# Mutating a minibinder against a DUF6968 protein

The target is a DUF6968 domain-containing protein from Neisseriaceae.

Target sequence: MAEKLNIDTAIAYRTLELAGNPKEQVNIFIGKPEKLHEEEWVCPYRIVGAGKDINFQIHALDGIQTLQLIWKVIDGTLAGANLALCWPGGDPFAGFAEEY

Starting binder sequence: HRPRPKSEFRVGREGDLSVVVVEFEDHAELARILARLVREAFGGLAEVEHDGKVVTVRLRERHRSRLAEFIAKEAFRHYAKAAQ

The predicted pose of the binder on its target:
């Protein structure tokens, strides 16, 4: 299996802080969408910090679709894992996906 | 002996509908719970099938992102409780 996402293997990342506990950093990594076969691409993500190390991936029809979906999936994962986050300095983090 | 539970999230298409397939290899009870929760939360917007470890949801593409967020949230809420 592929190595867990880290700063060297991710295509993008963000460092946030646990709300109410700025000493607890949470790093969120997104990896490169990869083609597995026709009409199946996979995009991995990782959320690590505050005692959690979540490694997961989504599959979709193409790489663009994985990138369209991954933000909502990450936001859901954070909510389910009970990770309320803020920017460094304490401003609330409203999530990765744009609201409509 | 498996190193960790396999949980996969796949999106496909059948005609005009998006098809979302979620599989929980070691957590068939979670699949049953998720199927119920999706039916409750999405009602007639989603057609839900549950078979063992697999939940299949068919819905219009415009609801797909909200479904993906909902499933991720409920799945990881369950995993967080099980890890304690």
């Amino acid at each position: 299996m592929a190595e867990k996402l880290n700063i060297d293997t991710a295509i993008a990342y963000r460092t946030l802080e646990l709300a109410g506990n700025p000493k607890e950093q949470v790093n969120i990594f997104i990896g490169k969408p990869e083609k597995l076969h026709e009409e199946e691409w996979v995009c991995p993500y990782r959320i690590v910090g505050a005692g959690k190390d979540i490694n997961f991936q989504i599959h979709a029809l193409d790489g663009i679709q994985t990138l369209q979906l991954i933000w909502k999936v990450i936001d859901g994962t954070l909510a389910g894992a009970n990770l309320a986050l803020c920017w460094p300095g304490g401003d609330p983090f409203a999530g990765f996906a744009e609201e409509y | 002996h498996r190193p960790r539970p396999k949980s996969e999230f796949r999106v496909g298409r059948e005609g005009d509908l998006s098809v979302v397939v979620v599989e929980f290899e070691d957590h068939a009870e979670l699949a049953r719970i998720l199927a119920r929760l999706v039916r409750e939360a999405f009602g007639g917007l989603a057609e839900v099938e549950h078979d063992g470890k697999v939940v299949t949801v068919r819905l219009r593409e415009r609801h797909r992102s909200r479904l993906a967020e909902f499933i991720a949230k409920e799945a990881f809420r369950h995993y967080a409780k099980a890890a304690q």

Every structure and binding outcome here is predicted by computation rather than measured.

## Glu8→Lys/Ser65→Ala

The first variant changes Glu8, which grazes target Phe56 and His59 from the binder's first strand, and Ser65, which rests against target Lys72 from the binder's second helix. It shows far poorer predicted binding, so the starting design remains the parent sequence.

The variant cannot be placed reliably on the target, leaving no contacts to explain the drop. Either mutation, or both, could be responsible.

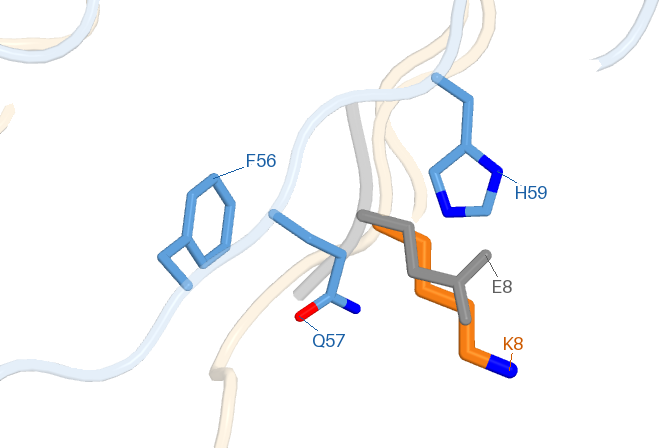
Glu8→Lys, overlaid on the parent's pose near target Phe56, Gln57 and His59, with the old side chain gray, the new one orange and target residues blue. Dashes in these pictures mark polar contacts in a single prediction; the description keeps to bonds found in a majority of the models.

## Lys73→Tyr

Lys73, in the binder's second helix, lies over helical Gly76 and Ala79 of the target. With tyrosine in its place, the binder is predicted to hold the target more loosely, and lysine stays.

The ring keeps both contacts and also reaches target Gly80, so the contacts alone do not explain the loss. A flexible chain may simply fit this shallow surface better.

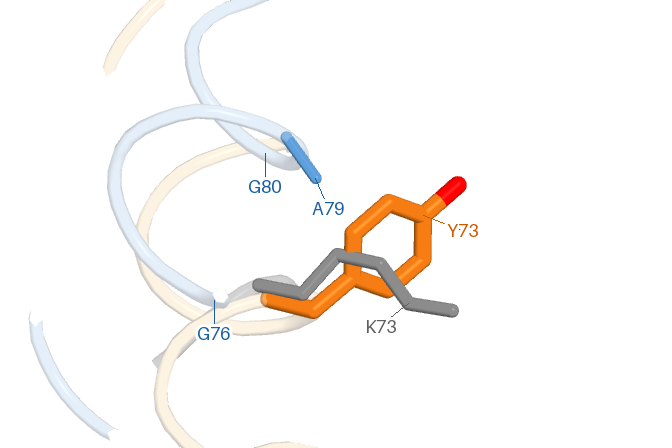
Lys73→Tyr beside target Gly76, Ala79 and Gly80.

## Ser65→Thr

This mutation adds a methyl group to binder Ser65, next to target Lys72. The prediction places the variant below the parent sequence, and it is set aside.

Threonine still touches Lys72, but binder Phe9 loses its packing against target Phe56, as does binder Arg77 against target Gly80. Threonine branches close to the backbone, which may nudge the helix out of position.

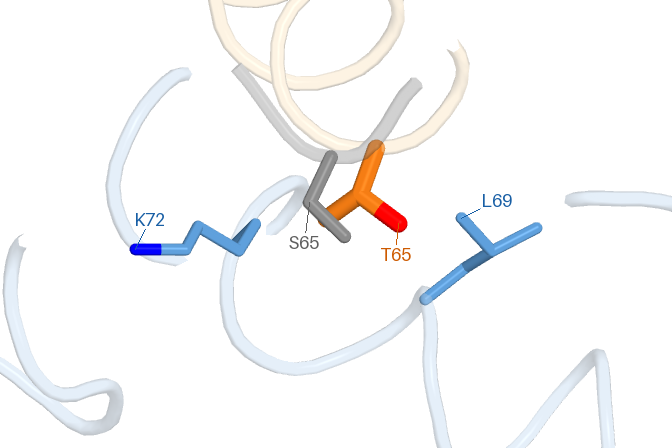
Ser65→Thr with target Leu69 and Lys72.

## Phe76→Gln

Farther along the second helix, binder Phe76 spans Ile54 and Phe56 on a target strand and Thr77 and Gly80 on a target helix. With glutamine here, the interface is expected to become much weaker, and the parent sequence stands.

No dependable binding arrangement emerges. A polar amide is probably a poor substitute for a broad ring on this largely hydrophobic patch.

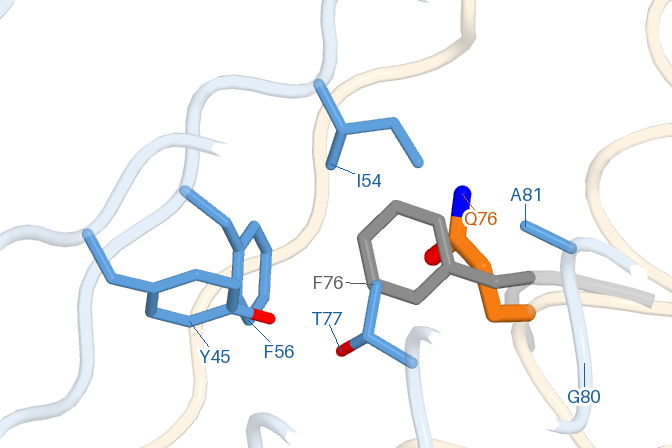
Phe76→Gln, overlaid on the parent's pose among target Tyr45, Ile54, Phe56, Thr77, Gly80 and Ala81.

## Arg4→Met

Arg4 sits in a loop near the binder's N-terminus and makes no lasting contact with the target. Mutating it to methionine strengthens predicted binding, and this variant becomes the parent sequence.

Met4 settles against target Phe56. Its flexible, nonpolar side chain suits an aromatic ring, and likely lets the loop help bury the hydrophobic patch.

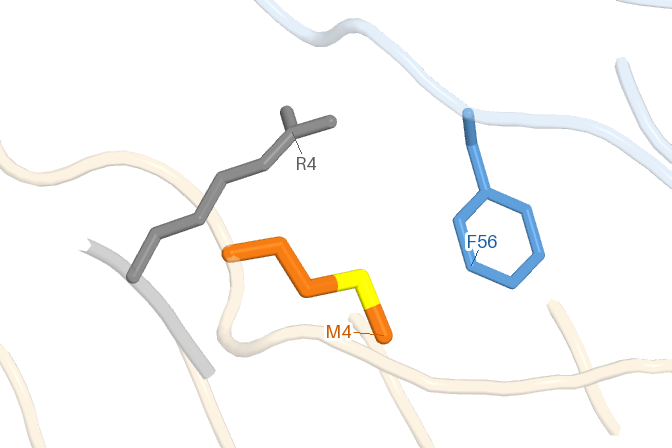
Arg4→Met near target Phe56, with the previous binder overlaid on the variant's pose.

## Phe76→Ser

Serine replaces the binder ring that covers target Ile54, Phe56, Thr77 and Gly80. The mutation greatly weakens modelled binding and is not kept.

Ser76 hydrogen-bonds to the target backbone at Thr77 and Ala81 and still touches Thr77 and Gly80, but no longer reaches Ile54 or Phe56. Binder Phe9 and Val11 also lose target Phe56 and Ala60, respectively. The new hydrogen bonds apparently cannot repay the lost hydrophobic packing.

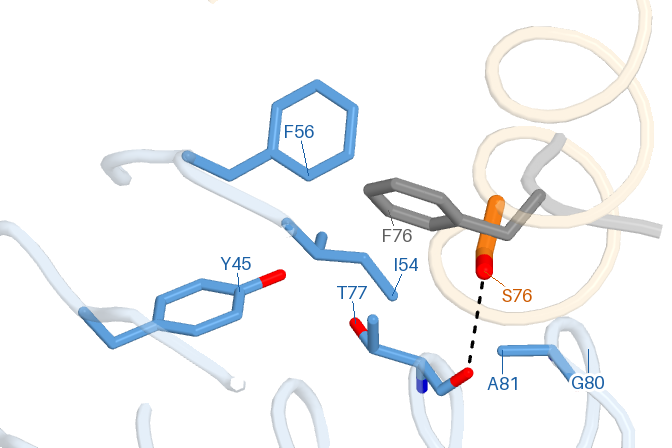
Phe76→Ser among target Tyr45, Ile54, Phe56, Thr77, Gly80 and Ala81.

## Glu69→Gln

Glu69, in the binder's second helix, forms a salt bridge with target Lys72 but also lies near the negative charge of target Asp75. The glutamine variant shows essentially unchanged predicted binding, so Glu69 stays.

Gln69 still leans on Lys72. Removing the charge takes away an attraction and a repulsion together, and the effects may roughly cancel.

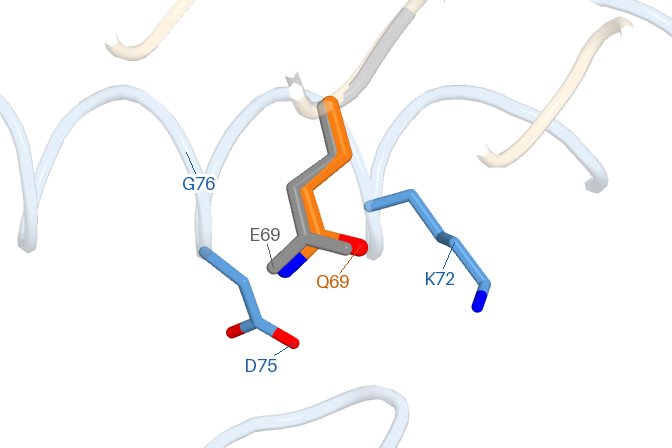
Glu69→Gln with target Lys72, Asp75 and Gly76.

## Arg64→Leu

Early in the same helix, binder Arg64 contacts target Gln65 and Leu69. Once leucine takes its place, the binder is predicted to grip the target more tightly, and Leu64 joins Met4 in the parent sequence.

Leucine gives up Gln65 and keeps Leu69. The likely benefit is a better chemical match, with a hydrophobic, helix-friendly residue now facing a hydrophobic partner.

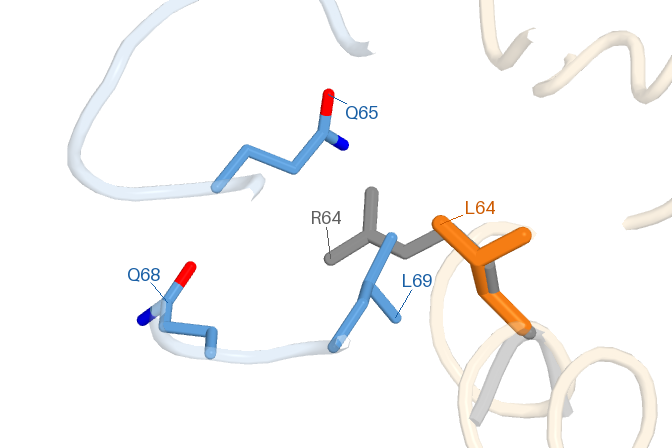
Arg64→Leu beside target Gln65, Gln68 and Leu69.

## Arg10→Met/Leu64→Lys

Arg10, on the binder's first strand, makes a salt bridge with target Glu40 and touches target His59, while binder Leu64 meets target Leu69. With both mutated, computed affinity falls sharply, and neither change is carried forward.

Met10 touches Glu40 without a salt bridge and leaves His59, while Lys64 stays against Leu69. Binder Val11 loses its backbone hydrogen bond to target His59 and its contact with Ala60, and binder Arg77 slips off target Gly80. Disturbed strand pairing and a restored charge at position 64 could both contribute, but this variant cannot separate them.

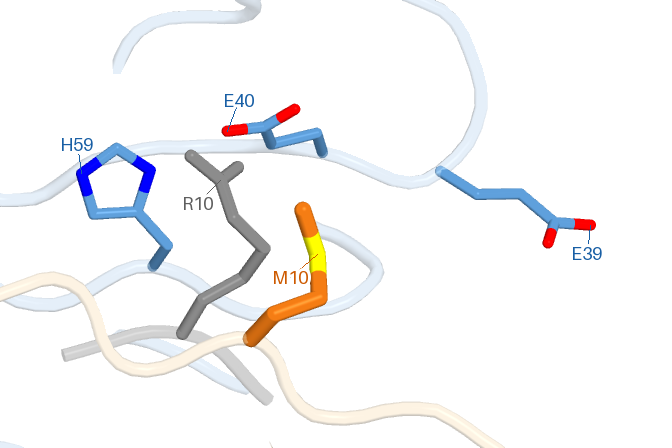
Arg10→Met with target Glu39, Glu40 and His59.

## Phe76→Tyr

In the current parent sequence, binder Phe76 touches target Ile54, Thr77 and Gly80. Adding a hydroxyl to its ring leaves predicted binding about level, so the parent is unchanged.

Tyr76 holds on to Ile54 and Gly80 and trades Thr77 for Ala81. Set beside glutamine and serine, this suggests that the large aromatic ring is what matters.

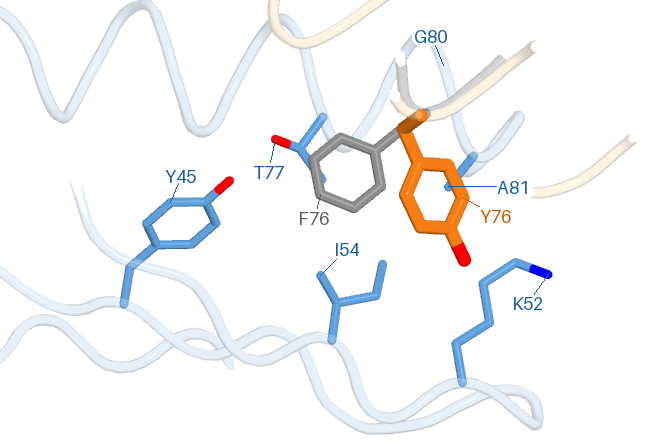
Phe76→Tyr among target Tyr45, Lys52, Ile54, Thr77, Gly80 and Ala81.

## Phe76→Tyr/Tyr79→Met

The same tyrosine mutation now comes with a change one helical turn away at binder Tyr79, which has no consistent target contact. The modelled interface becomes stronger, and both mutations enter the parent sequence.

Met79 reaches target Phe56, and Tyr76 covers target Ile54, Phe56, Thr77, Gly80 and Ala81. Binder Lys73 also picks up Gly80. Since Tyr76 alone makes little difference, the gain points to Met79, at least alongside Tyr76, probably through closer packing around Phe56.

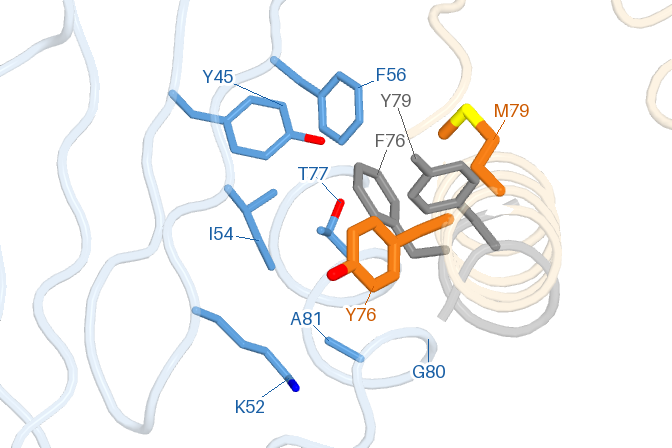
Phe76→Tyr/Tyr79→Met among target Tyr45, Lys52, Ile54, Phe56, Thr77, Gly80 and Ala81.

## Arg77→Tyr

Arg77, in the binder's second helix, now only brushes target Gly80. Mutating it to tyrosine leaves predicted binding much the same, and arginine is retained.

Tyr77 rests more fully on Gly80, but this contact may bury too little surface to matter.

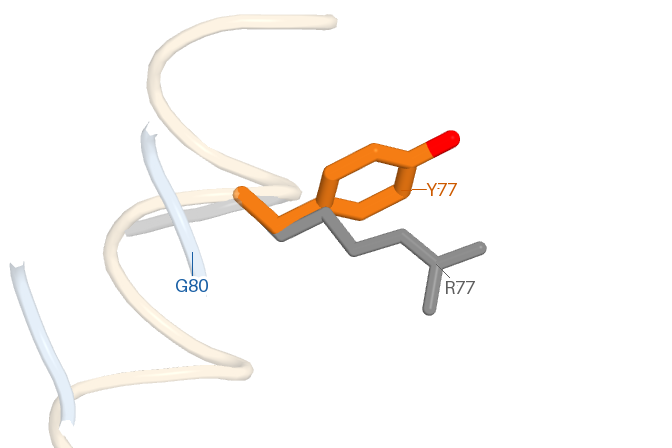
Arg77→Tyr next to target Gly80.

## Asp26→Asn/Ser65→Pro

Binder Asp26 lies in a loop with no persistent target contact, while binder Ser65 touches target Lys72. The double variant shows similar predicted binding, and the parent sequence stays.

Asn26 remains unengaged, and Pro65 keeps the Lys72 contact. Proline often breaks helices, but may be tolerated here because it sits near the start of one.

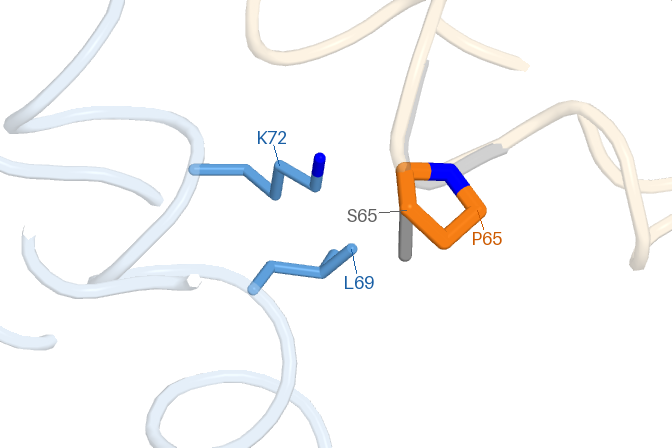
Ser65→Pro with target Leu69 and Lys72.

## Arg10→Ser/Ala72→Tyr

Binder Arg10 now contacts only target His59, and Ala72, in the binder's second helix, fits against target Val73 and Gly76. With both mutations, the binder is expected to attach more loosely, and neither is kept.

Ser10 still touches His59. Tyr72 reaches target Tyr45, Phe56 and Val73 and hydrogen-bonds to the backbone of target Gln57. Binder Glu8 also gains a hydrogen bond to Gln57, but binder Tyr76 loses target Thr77. The bulky ring may pry the helices apart, though the loss of Arg10 could also be responsible.

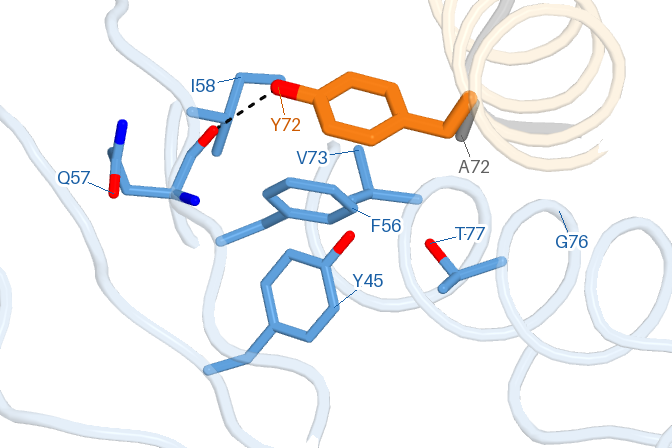
Ala72→Tyr among target Tyr45, Phe56, Gln57, Ile58, Val73, Gly76 and Thr77.

## Arg10→His

Here binder Arg10, lying against target His59, changes alone. Predicted affinity is roughly maintained, and the parent sequence keeps arginine.

His10 preserves the contact, suggesting that a full positive charge is not needed in this background.

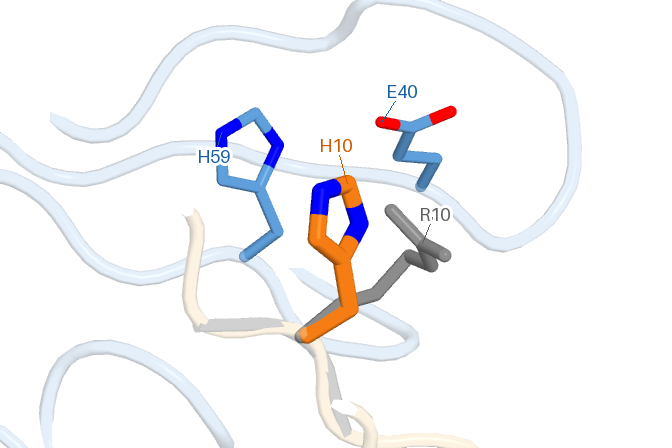
Arg10→His with target Glu40 and His59.

## Phe9→Gln

Phe9, on the binder's first strand, sits against target Ile58 and shares a backbone hydrogen bond with target His59. The prediction puts the glutamine variant about level with the parent sequence, which is retained.

Gln9 keeps both interactions. Binder Arg10 gains contact with target Glu40, while binder Glu8 comes near that residue's like charge. Position 9 may contribute mainly through its backbone.

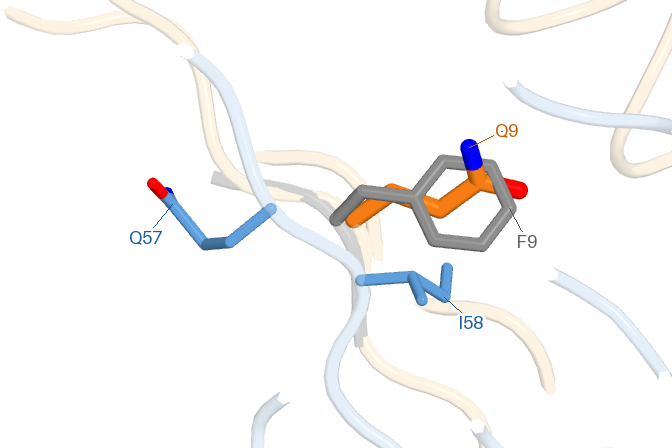
Phe9→Gln beside target Gln57 and Ile58.

## What the predictions favor

The best design carries Arg4→Met/Arg64→Leu/Phe76→Tyr/Tyr79→Met. It ranks far above the start in predicted binding, and its interface is modelled with confidence.

Final binder sequence: HRPMPKSEFRVGREGDLSVVVVEFEDHAELARILARLVREAFGGLAEVEHDGKVVTVRLRERHLSRLAEFIAKEAYRHMAKAAQ

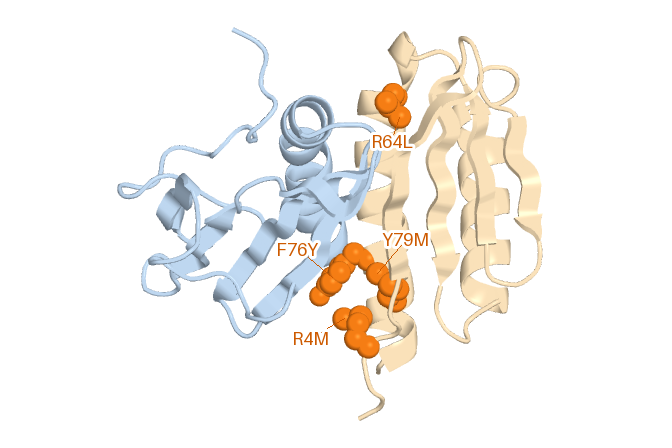
The final complex, with the target pale blue, the binder pale orange and side chains that differ from the start as orange spheres.

The predictions favor nonpolar cover for the target's hydrophobic surface. On the binder, that means phenylalanine or tyrosine at 76 over the target's Ile54 and Phe56 patch, methionines at 4 and 79 against target Phe56, and leucine at 64 against target Leu69.

They also favor a first strand in which binder residues 9 and 11 keep their backbone hydrogen bonds to target His59. There is some freedom in the side chains, since the binder tolerates glutamine at 9 or histidine at 10 and, in its helix, glutamine at 69 or tyrosine at 77.

Above all, the predictions argue against serine or glutamine at binder position 76. Threonine at 65 and tyrosine at 73 are also disfavored. Glu8→Lys/Ser65→Ala, Arg10→Met/Leu64→Lys and Arg10→Ser/Ala72→Tyr all fare worse as pairs, so the cautious choice is to leave Glu8 and Arg10 alone and keep a small alanine at 72, where the binder's helix meets the target's.